A methionine on one of the target's helices sits at the heart of this site, where loops from both antibody chains meet. The target is a helix-turn-helix domain-containing protein from Vibrio. All structures and binding outcomes here are computed predictions, with no assay behind them.

Target sequence: MTQKSKIELRRELGLRIKKARVKSELTLSELALMVGINRITLGRIEDGASQVGAFTLLSIANVTNRPFLWLMFGSDIPEEHKIIEGFDSVEGD

Starting antibody Fv: VH: QVQLQQSGTELMRPGASVKISCKAFGYTFTNYSINWMKQRPGQGLDWIGYIFPFNGITTNNRKFKGKATLTVDRSSSTAYMELSSLTSEDSAVYYCARMNPSNPRDPYWGQGTLVTVSA VL: DIVLTQSPTYLAVSLGQRATISCRASESVSYQGLNKFHWYQQKPGQPPKLLIYRASNLQSGIPARFSGSGSRTDFTLTINPVETDDVATYYCQQDLNLLVTFGSGTKLEIK

Co-folded model of the target and the binder:
Amino acid sequence: MTQKSKIELRRELGLRIKKARVKSELTLSELALMVGINRITLGRIEDGASQVGAFTLLSIANVTNRPFLWLMFGSDIPEEHKIIEGFDSVEGD
Amino acid sequence: QVQLQQSGTELMRPGASVKISCKAFGYTFTNYSINWMKQRPGQGLDWIGYIFPFNGITTNNRKFKGKATLTVDRSSSTAYMELSSLTSEDSAVYYCARMNPSNPRDPYWGQGTLVTVSA
Amino acid sequence: DIVLTQSPTYLAVSLGQRATISCRASESVSYQGLNKFHWYQQKPGQPPKLLIYRASNLQSGIPARFSGSGSRTDFTLTINPVETDDVATYYCQQDLNLLVTFGSGTKLEIK
Repeated sequence: MTQKSKIELRRELGLRIKKARVKSELTLSELALMVGINRITLGRIEDGASQVGAFTLLSIANVTNRPFLWLMFGSDIPEEHKIIEGFDSVEGD
Repeated sequence: QVQLQQSGTELMRPGASVKISCKAFGYTFTNYSINWMKQRPGQGLDWIGYIFPFNGITTNNRKFKGKATLTVDRSSSTAYMELSSLTSEDSAVYYCARMNPSNPRDPYWGQGTLVTVSA
Repeated sequence: DIVLTQSPTYLAVSLGQRATISCRASESVSYQGLNKFHWYQQKPGQPPKLLIYRASNLQSGIPARFSGSGSRTDFTLTINPVETDDVATYYCQQDLNLLVTFGSGTKLEIK
């Protein structure tokens, strides 16, 4: 598989977070409120400009009803983890 | 089967506090917000606030600031609302409801809890 | 706060006729073309029941004679044809930015 830089991985993670939020029909303010961070910080996370902490990412997964592993890895999920049913149906991924 | 079961009728005196429970069944409690609503007899609905059980974060209607406190006990899958400094204006039916802003379909409402405050 | 103004407050309709209920928001409840706006039905002694979500989507288990339309600030609930089971109070509701408000209600009665 192509080895990606830390910056590329962070930007891809931010994009998946944004996709999960938009698919969940949440404003930036709404998701930020639900996960307990300010709107500016969430915006930077989505743009790949800031790292996301593990608990915040877990909160995002719970709020958006997305698998935590999908948020972390997206289409790069290790093969042994792709058996999670129903979570591959995220539209627009 | 998803169900929210609220605590029973409360007969209270002015100045007291009351804590209403909302026990969740049949789903993963931490995945959905719990909203609270007030409805006085023959009147409409007032939103009190919500709490997200995963992290305990709340958002309250300013109208109820200092009046209502929302909490959860994740181990018992139970949400609580405490009303302080009760007056006759607090006499109402109170509802808890499972809602999900990311998926607004299939909200589930508790049966309601009647609180009566009398002198 | 976003104020929802319902009209009429009371509506009496003959069986089989069309009932139309309007709700106007004091400011837009849309986010990127998506209306954070819903319709509820409440019968005495019962909690409210969702009829229409996102302005126009029929909730599972609700008869097709209920429909919703509108966008941004102006919304309409239509019941056609009206049946005896529809005697209830109807509320509009919005939840933009998680700040929930309800309309004052429309009480539907059969003539």

H: and L: mark the heavy and light chains, each numbered sequentially, and unprefixed residues belong to the target. At the start, H:Phe52, H:Pro101 and L:Leu98 surround Met34, while L:Lys36 and L:Arg54 form salt bridges with Glu30 and Glu25, respectively.

Variant 1 combines H:Asn100→Tyr, H:Ser102→Tyr and L:Lys36→Tyr, and predicted affinity falls sharply. In CDR-H3, H:Asn100 has no stable contact, but H:Ser102 hydrogen-bonds to the Val63 backbone. The variant cannot be placed reliably, so crowding and loss of the lysine's charge beside Glu30 are only plausible causes. The starting design remains the current lead.

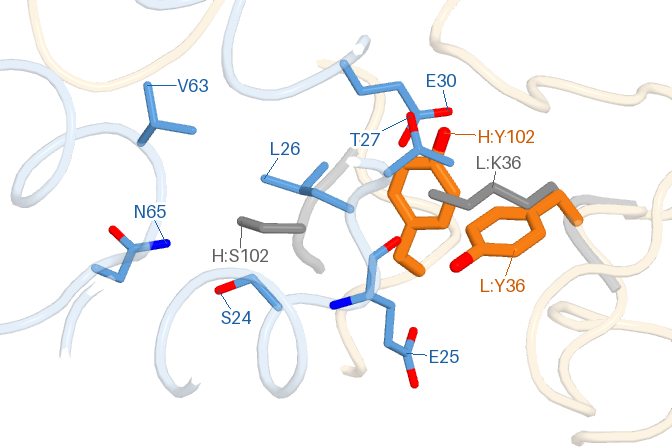
H:Ser102→Tyr and L:Lys36→Tyr are overlaid on the earlier pose near Glu25, Glu30 and Val63, with old side chains gray, new ones orange and target residues blue. Each close-up shows one of several predicted models, with close polar atoms joined by dashes; a bond that most other predictions lack is treated as absent in the text.

Variant 2, with H:Phe54→Trp, H:Asn103→Arg, L:Arg54→Ser and L:Asp95→Tyr, is predicted to strengthen binding. In CDR-H2, H:Phe54 lies against Phe55, Leu58, Ser59 and Asn62. Tryptophan instead covers Met34 and Val63 and hydrogen-bonds to the Met34 backbone, presumably through its ring NH. This may outweigh the lost Glu25 salt bridge, though no replacement is tested alone. H:Arg103 and L:Tyr95 make little or no contact. All four carry forward.

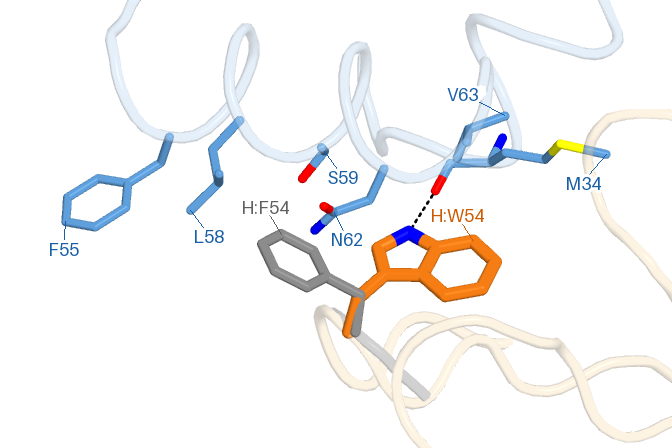
H:Phe54→Trp is shown with Met34, Phe55, Asn62 and Val63.

Variant 3 makes H:Tyr32→Phe, L:Leu34→Ser and L:Leu98→Lys, and predicted binding is greatly reduced. In the current lead, H:Tyr32 has no lasting contact, L:Leu34 touches Glu25, and L:Leu98 of CDR-L3 nestles against Glu30, Leu33 and Met34. No dependable pose emerges, but a charge beside those last two hydrophobic residues could be costly.

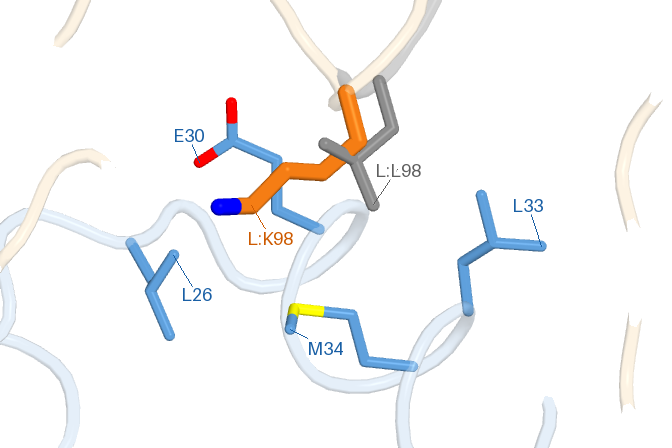
L:Leu98→Lys appears beside Leu26, Glu30, Leu33 and Met34.

With H:Phe52→Val, H:Pro101→Asp and L:Leu34→Phe, variant 4 is predicted to weaken binding. Valine still reaches Met34 but loses Leu33, aspartate gives up the proline's Met34 contact, and L:Phe34 stays on Glu25. H:Trp54 also loses its backbone hydrogen bond. Thinner hydrophobic cover around Met34 is a likely explanation.

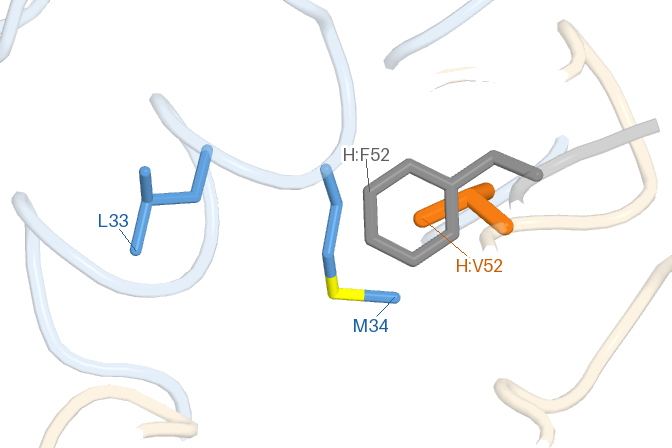
H:Phe52→Val is shown against Leu33 and Met34.

Variant 5 brings H:Ile57→Val, L:Tyr31→Asp and L:Gln32→Glu, and predicted affinity rises. In CDR-L1, L:Gln32 only grazes Val22, whereas glutamate forms a salt bridge with Arg21, rests on Thr27 and hydrogen-bonds to the Leu28 backbone. The pose shifts: L:Asp31 keeps Thr27 but loses the tyrosine's contacts with Arg21, Glu25 and Leu26, and H:Val57 lets go of Gly36. The new charge pair plausibly pays for these losses. This becomes the current lead.

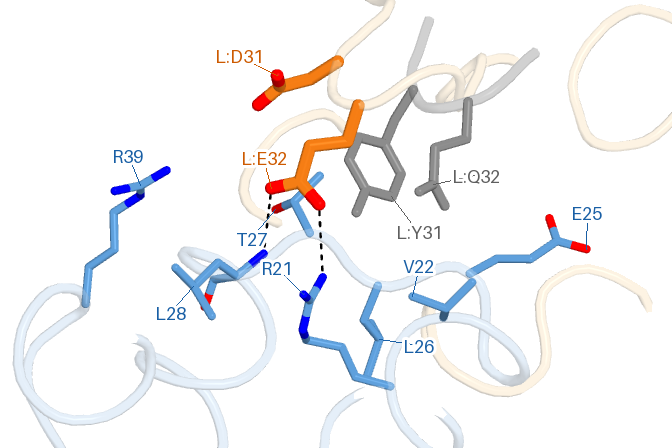
L:Tyr31→Asp and L:Gln32→Glu appear with Arg21, Thr27 and Leu28.

In variant 6, H:Pro101→Gly, H:Ser102→Gly and L:Asp31→Glu are together predicted to improve binding. CDR-H3 gives up its packing against Leu26 and Met34 and its bond to Val63. In exchange, the H:Gly102 backbone hydrogen-bonds to Ser24, and H:Pro104 settles on Glu25. Glycine's flexibility may let the loop fit more closely. L:Glu31 simply keeps the Thr27 contact. All three replacements join the current lead.

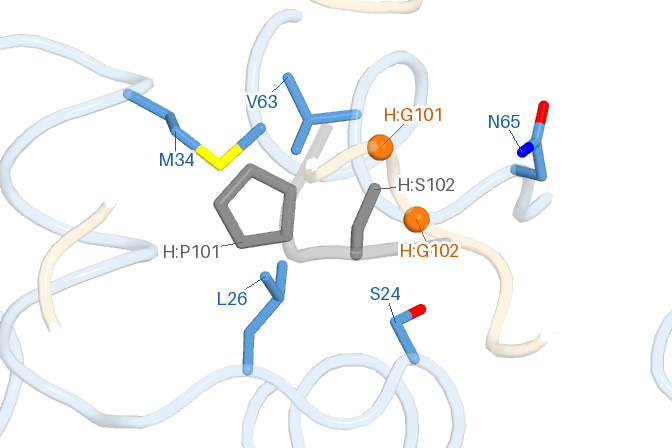
H:Pro101→Gly and H:Ser102→Gly are drawn with Ser24, Leu26, Met34 and Val63.

Variant 7 carries H:Asn31→Leu, H:Trp54→Ile and L:Leu96→Phe, and is predicted to impair binding severely. Beforehand, H:Asn31 rests on Asn62 and L:Leu96 just brushes Glu30. Isoleucine has neither tryptophan's broad face nor a side-chain donor for the Met34 backbone, although with the pose uncertain, that explanation is tentative.

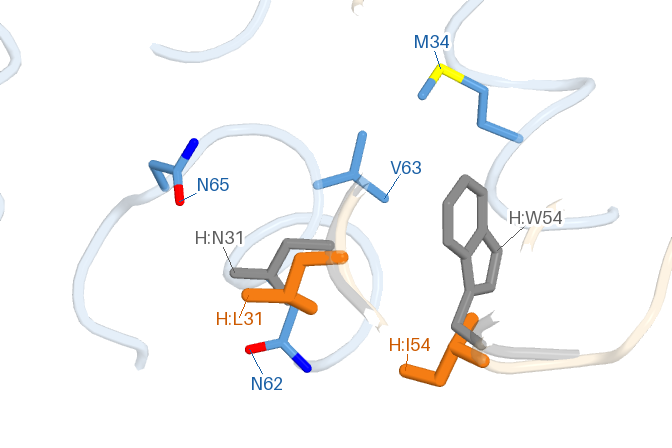
H:Asn31→Leu and H:Trp54→Ile are overlaid on the earlier pose near Met34, Asn62 and Val63.

For variant 8, with H:Asn31→Gly, H:Phe52→Leu and L:Glu31→Thr, predicted affinity falls steeply. Glycine loosens the contact with Asn62, and threonine the one with Thr27. Leucine, like valine before it, holds Met34 but misses Leu33, suggesting that the aromatic ring is needed to span both.

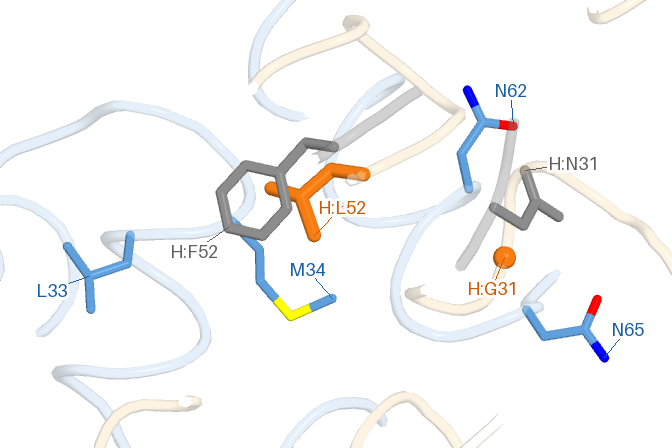
H:Asn31→Gly and H:Phe52→Leu appear with Leu33, Met34 and Asn62.

Variant 9 introduces H:Asn55→Phe, L:Glu31→Thr and L:Leu96→Glu, leaving predicted binding much reduced. H:Asn55 and L:Leu96 only skim Met34 and Glu30, respectively, and L:Glu31 lies on Thr27. The variant has no trustworthy pose, so contacts cannot settle the cause. Repulsion between L:Glu96 and Glu30 is one possibility.

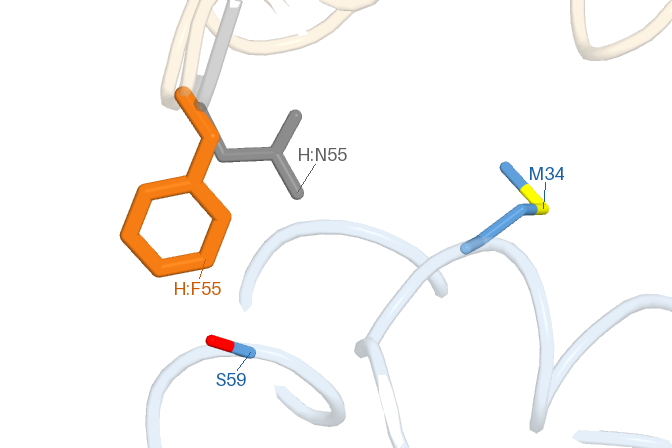
H:Asn55→Phe is overlaid on the earlier pose beside Met34 and Ser59.

L:Ser54→Tyr, L:Asn97→Ser and L:Leu98→Ile make up variant 10, which is predicted to weaken binding greatly. In the current lead, L:Ser54 hydrogen-bonds to Glu25, and the L:Asn97 backbone to Glu30. Tyrosine's bulk might disturb the former bond, or isoleucine's branching might fit Leu33 and Met34 poorly, but the modelled complex is too uncertain to say.

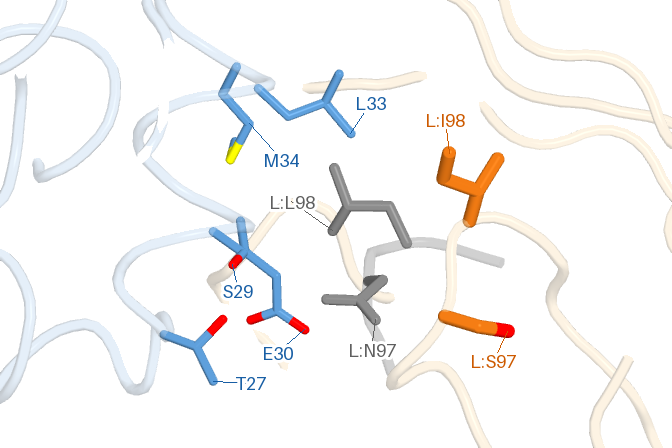
L:Leu98→Ile and L:Asn97→Ser are overlaid on the earlier pose near Glu30, Leu33 and Met34.

Variant 11 has H:Phe52→Gly, H:Arg103→Ala and L:Lys36→Gly, and predicted affinity falls a long way. The replacements remove the ring over Leu33 and Met34, an arginine that brushes Ser24 and Asn65, and the lysine linking Glu30 with the Glu25 backbone. No reliable pose results, and any of these losses could contribute.

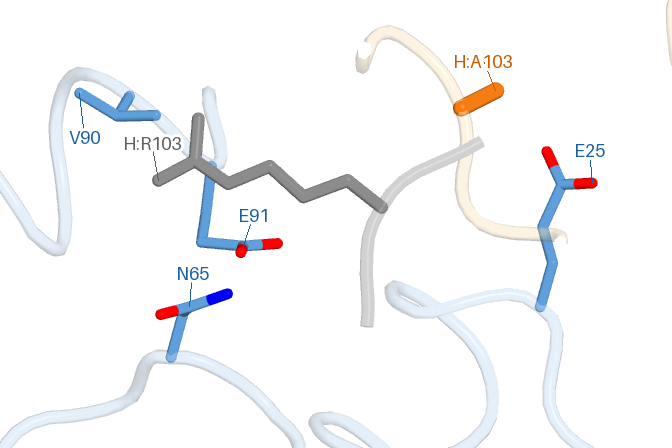
H:Arg103→Ala is overlaid on the earlier pose with Glu25, Asn65, Val90 and Glu91.

Variant 12 restores starting residues through H:Arg103→Asn, L:Glu31→Tyr and L:Glu32→Gln, and predicted binding is markedly reduced. The pose shifts and tyrosine regains its hydrogen bond to Arg21, but glutamine loses the salt bridge and the Leu28 bond. CDR-H3 also releases Ser24 and Glu25. A neutral hydrogen bond seems a poor substitute for the charge pair, though the heavy-chain replacement may share the blame.

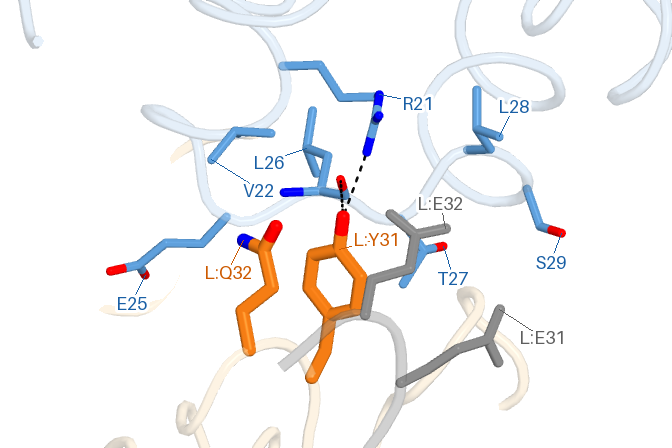
L:Glu31→Tyr and L:Glu32→Gln are shown with Arg21, Leu26, Thr27 and Leu28.

Variant 13 applies H:Trp54→Phe, H:Arg103→Asn and L:Ser54→Arg, and is predicted to impair binding substantially. Phenylalanine returns to the patch around Leu58, H:Phe52 loses Leu33, and H:Gly102 loses Ser24. The Glu25 salt bridge comes back but evidently does not compensate, which agrees with variant 2.

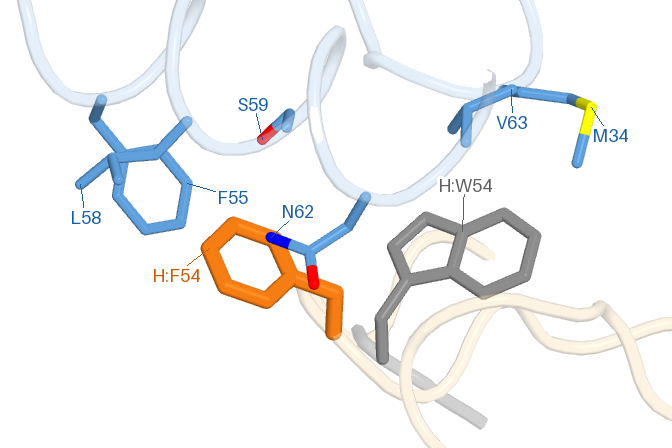
H:Trp54→Phe appears among Met34, Phe55, Leu58 and Val63.

With H:Asn31→Gln, H:Tyr32→Pro and L:Leu96→Ile in variant 14, predicted affinity falls heavily. In CDR-H1, glutamine gains a hydrogen bond to Asn65 while proline loses the one tyrosine makes. L:Ile96 remains marginal at Glu30. H:Trp54 leaves Met34 for Leu58 and Ser59, so proline may be reshaping its own loop and disturbing neighbouring CDR-H2.

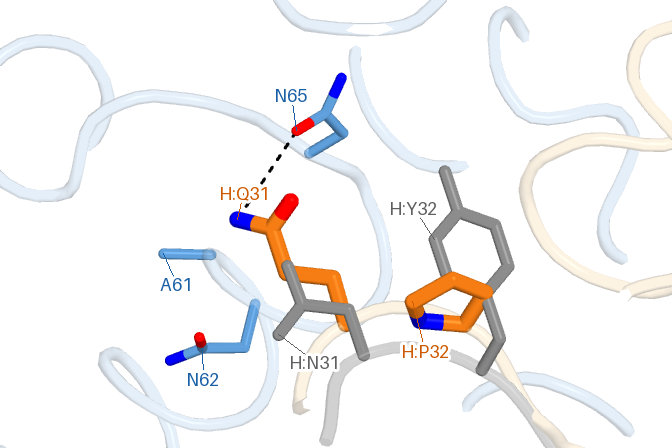
H:Asn31→Gln and H:Tyr32→Pro are drawn with Ala61, Asn62 and Asn65.

Variant 15 combines H:Phe52→Ile, H:Trp54→Phe and L:Gln59→Ala, and predicted binding is reduced. Isoleucine misses Leu33, and phenylalanine again trades Met34 and Val63 for the Leu58 patch. Neither L:Gln59 nor its replacement engages the target, which points toward the CDR-H2 pair as the cause.

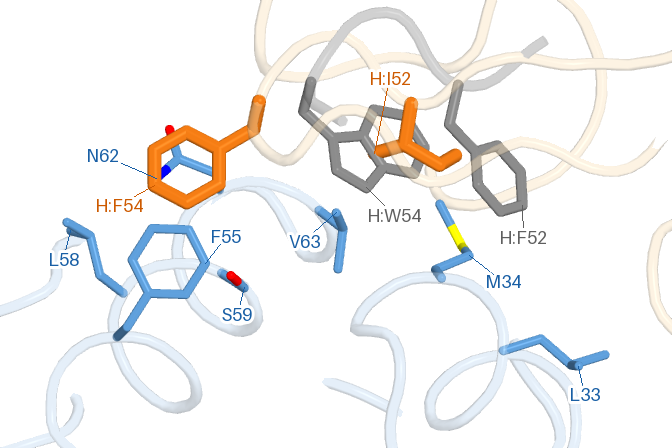
H:Trp54→Phe and H:Phe52→Ile appear with Leu33, Met34, Leu58 and Val63.

Variant 16, with H:Trp54→Phe, H:Gly102→Ser and H:Arg103→Asn, is predicted to weaken binding considerably. Serine bonds to the Val63 backbone in place of glycine's bond to Ser24, phenylalanine leaves Met34, and asparagine finds no steady partner. These resemble the starting contacts, which appear to suit the site less well.

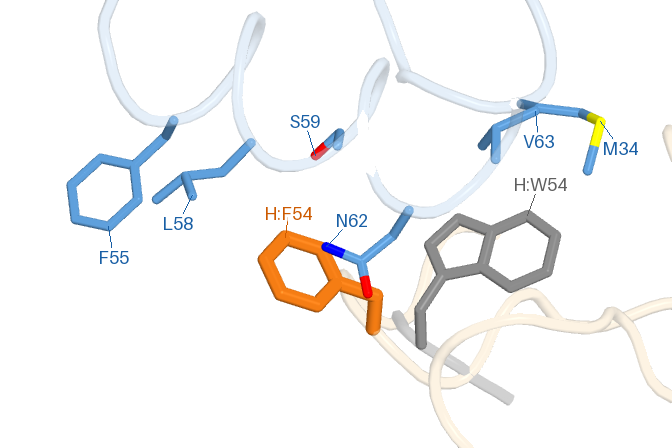
H:Trp54→Phe is shown with Met34, Leu58, Ser59 and Asn62.

The best design overall is variant 6, with predicted binding far stronger than at the start. It carries H:Trp54, H:Val57, H:Gly101, H:Gly102, H:Arg103, L:Glu31, L:Glu32, L:Ser54 and L:Tyr95, and its interface is modelled with confidence.

Final sequence: VH: QVQLQQSGTELMRPGASVKISCKAFGYTFTNYSINWMKQRPGQGLDWIGYIFPWNGVTTNNRKFKGKATLTVDRSSSTAYMELSSLTSEDSAVYYCARMNGGRPRDPYWGQGTLVTVSA VL: DIVLTQSPTYLAVSLGQRATISCRASESVSEEGLNKFHWYQQKPGQPPKLLIYSASNLQSGIPARFSGSGSRTDFTLTINPVETDDVATYYCQQYLNLLVTFGSGTKLEIK

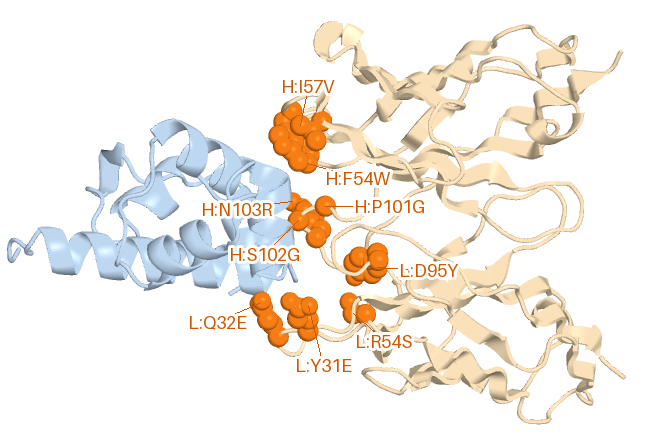
The whole final complex shows the target in pale blue and the binder in pale orange, with side chains that differ from the start as orange spheres.

Because replacements come in groups, advice on single positions is inference. Around Leu33, Met34 and Val63, the predictions favor broad hydrophobic cover: an aromatic ring at H:Phe52, a ring that also donates a hydrogen bond at H:Trp54, and L:Leu98 alongside. On the polar side they favor complementary charges, with L:Glu32 facing Arg21 and L:Lys36 facing Glu30, while small, polar L:Ser54 seems enough for Glu25. They also favor flexible H:Gly101 and H:Gly102 near Ser24, and keeping H:Asn31 and H:Tyr32 beside Asn62 and Asn65. They argue against shrinking either CDR-H2 ring, putting charge next to Met34, placing an acid beside Glu30, or swapping H:Tyr32 for proline.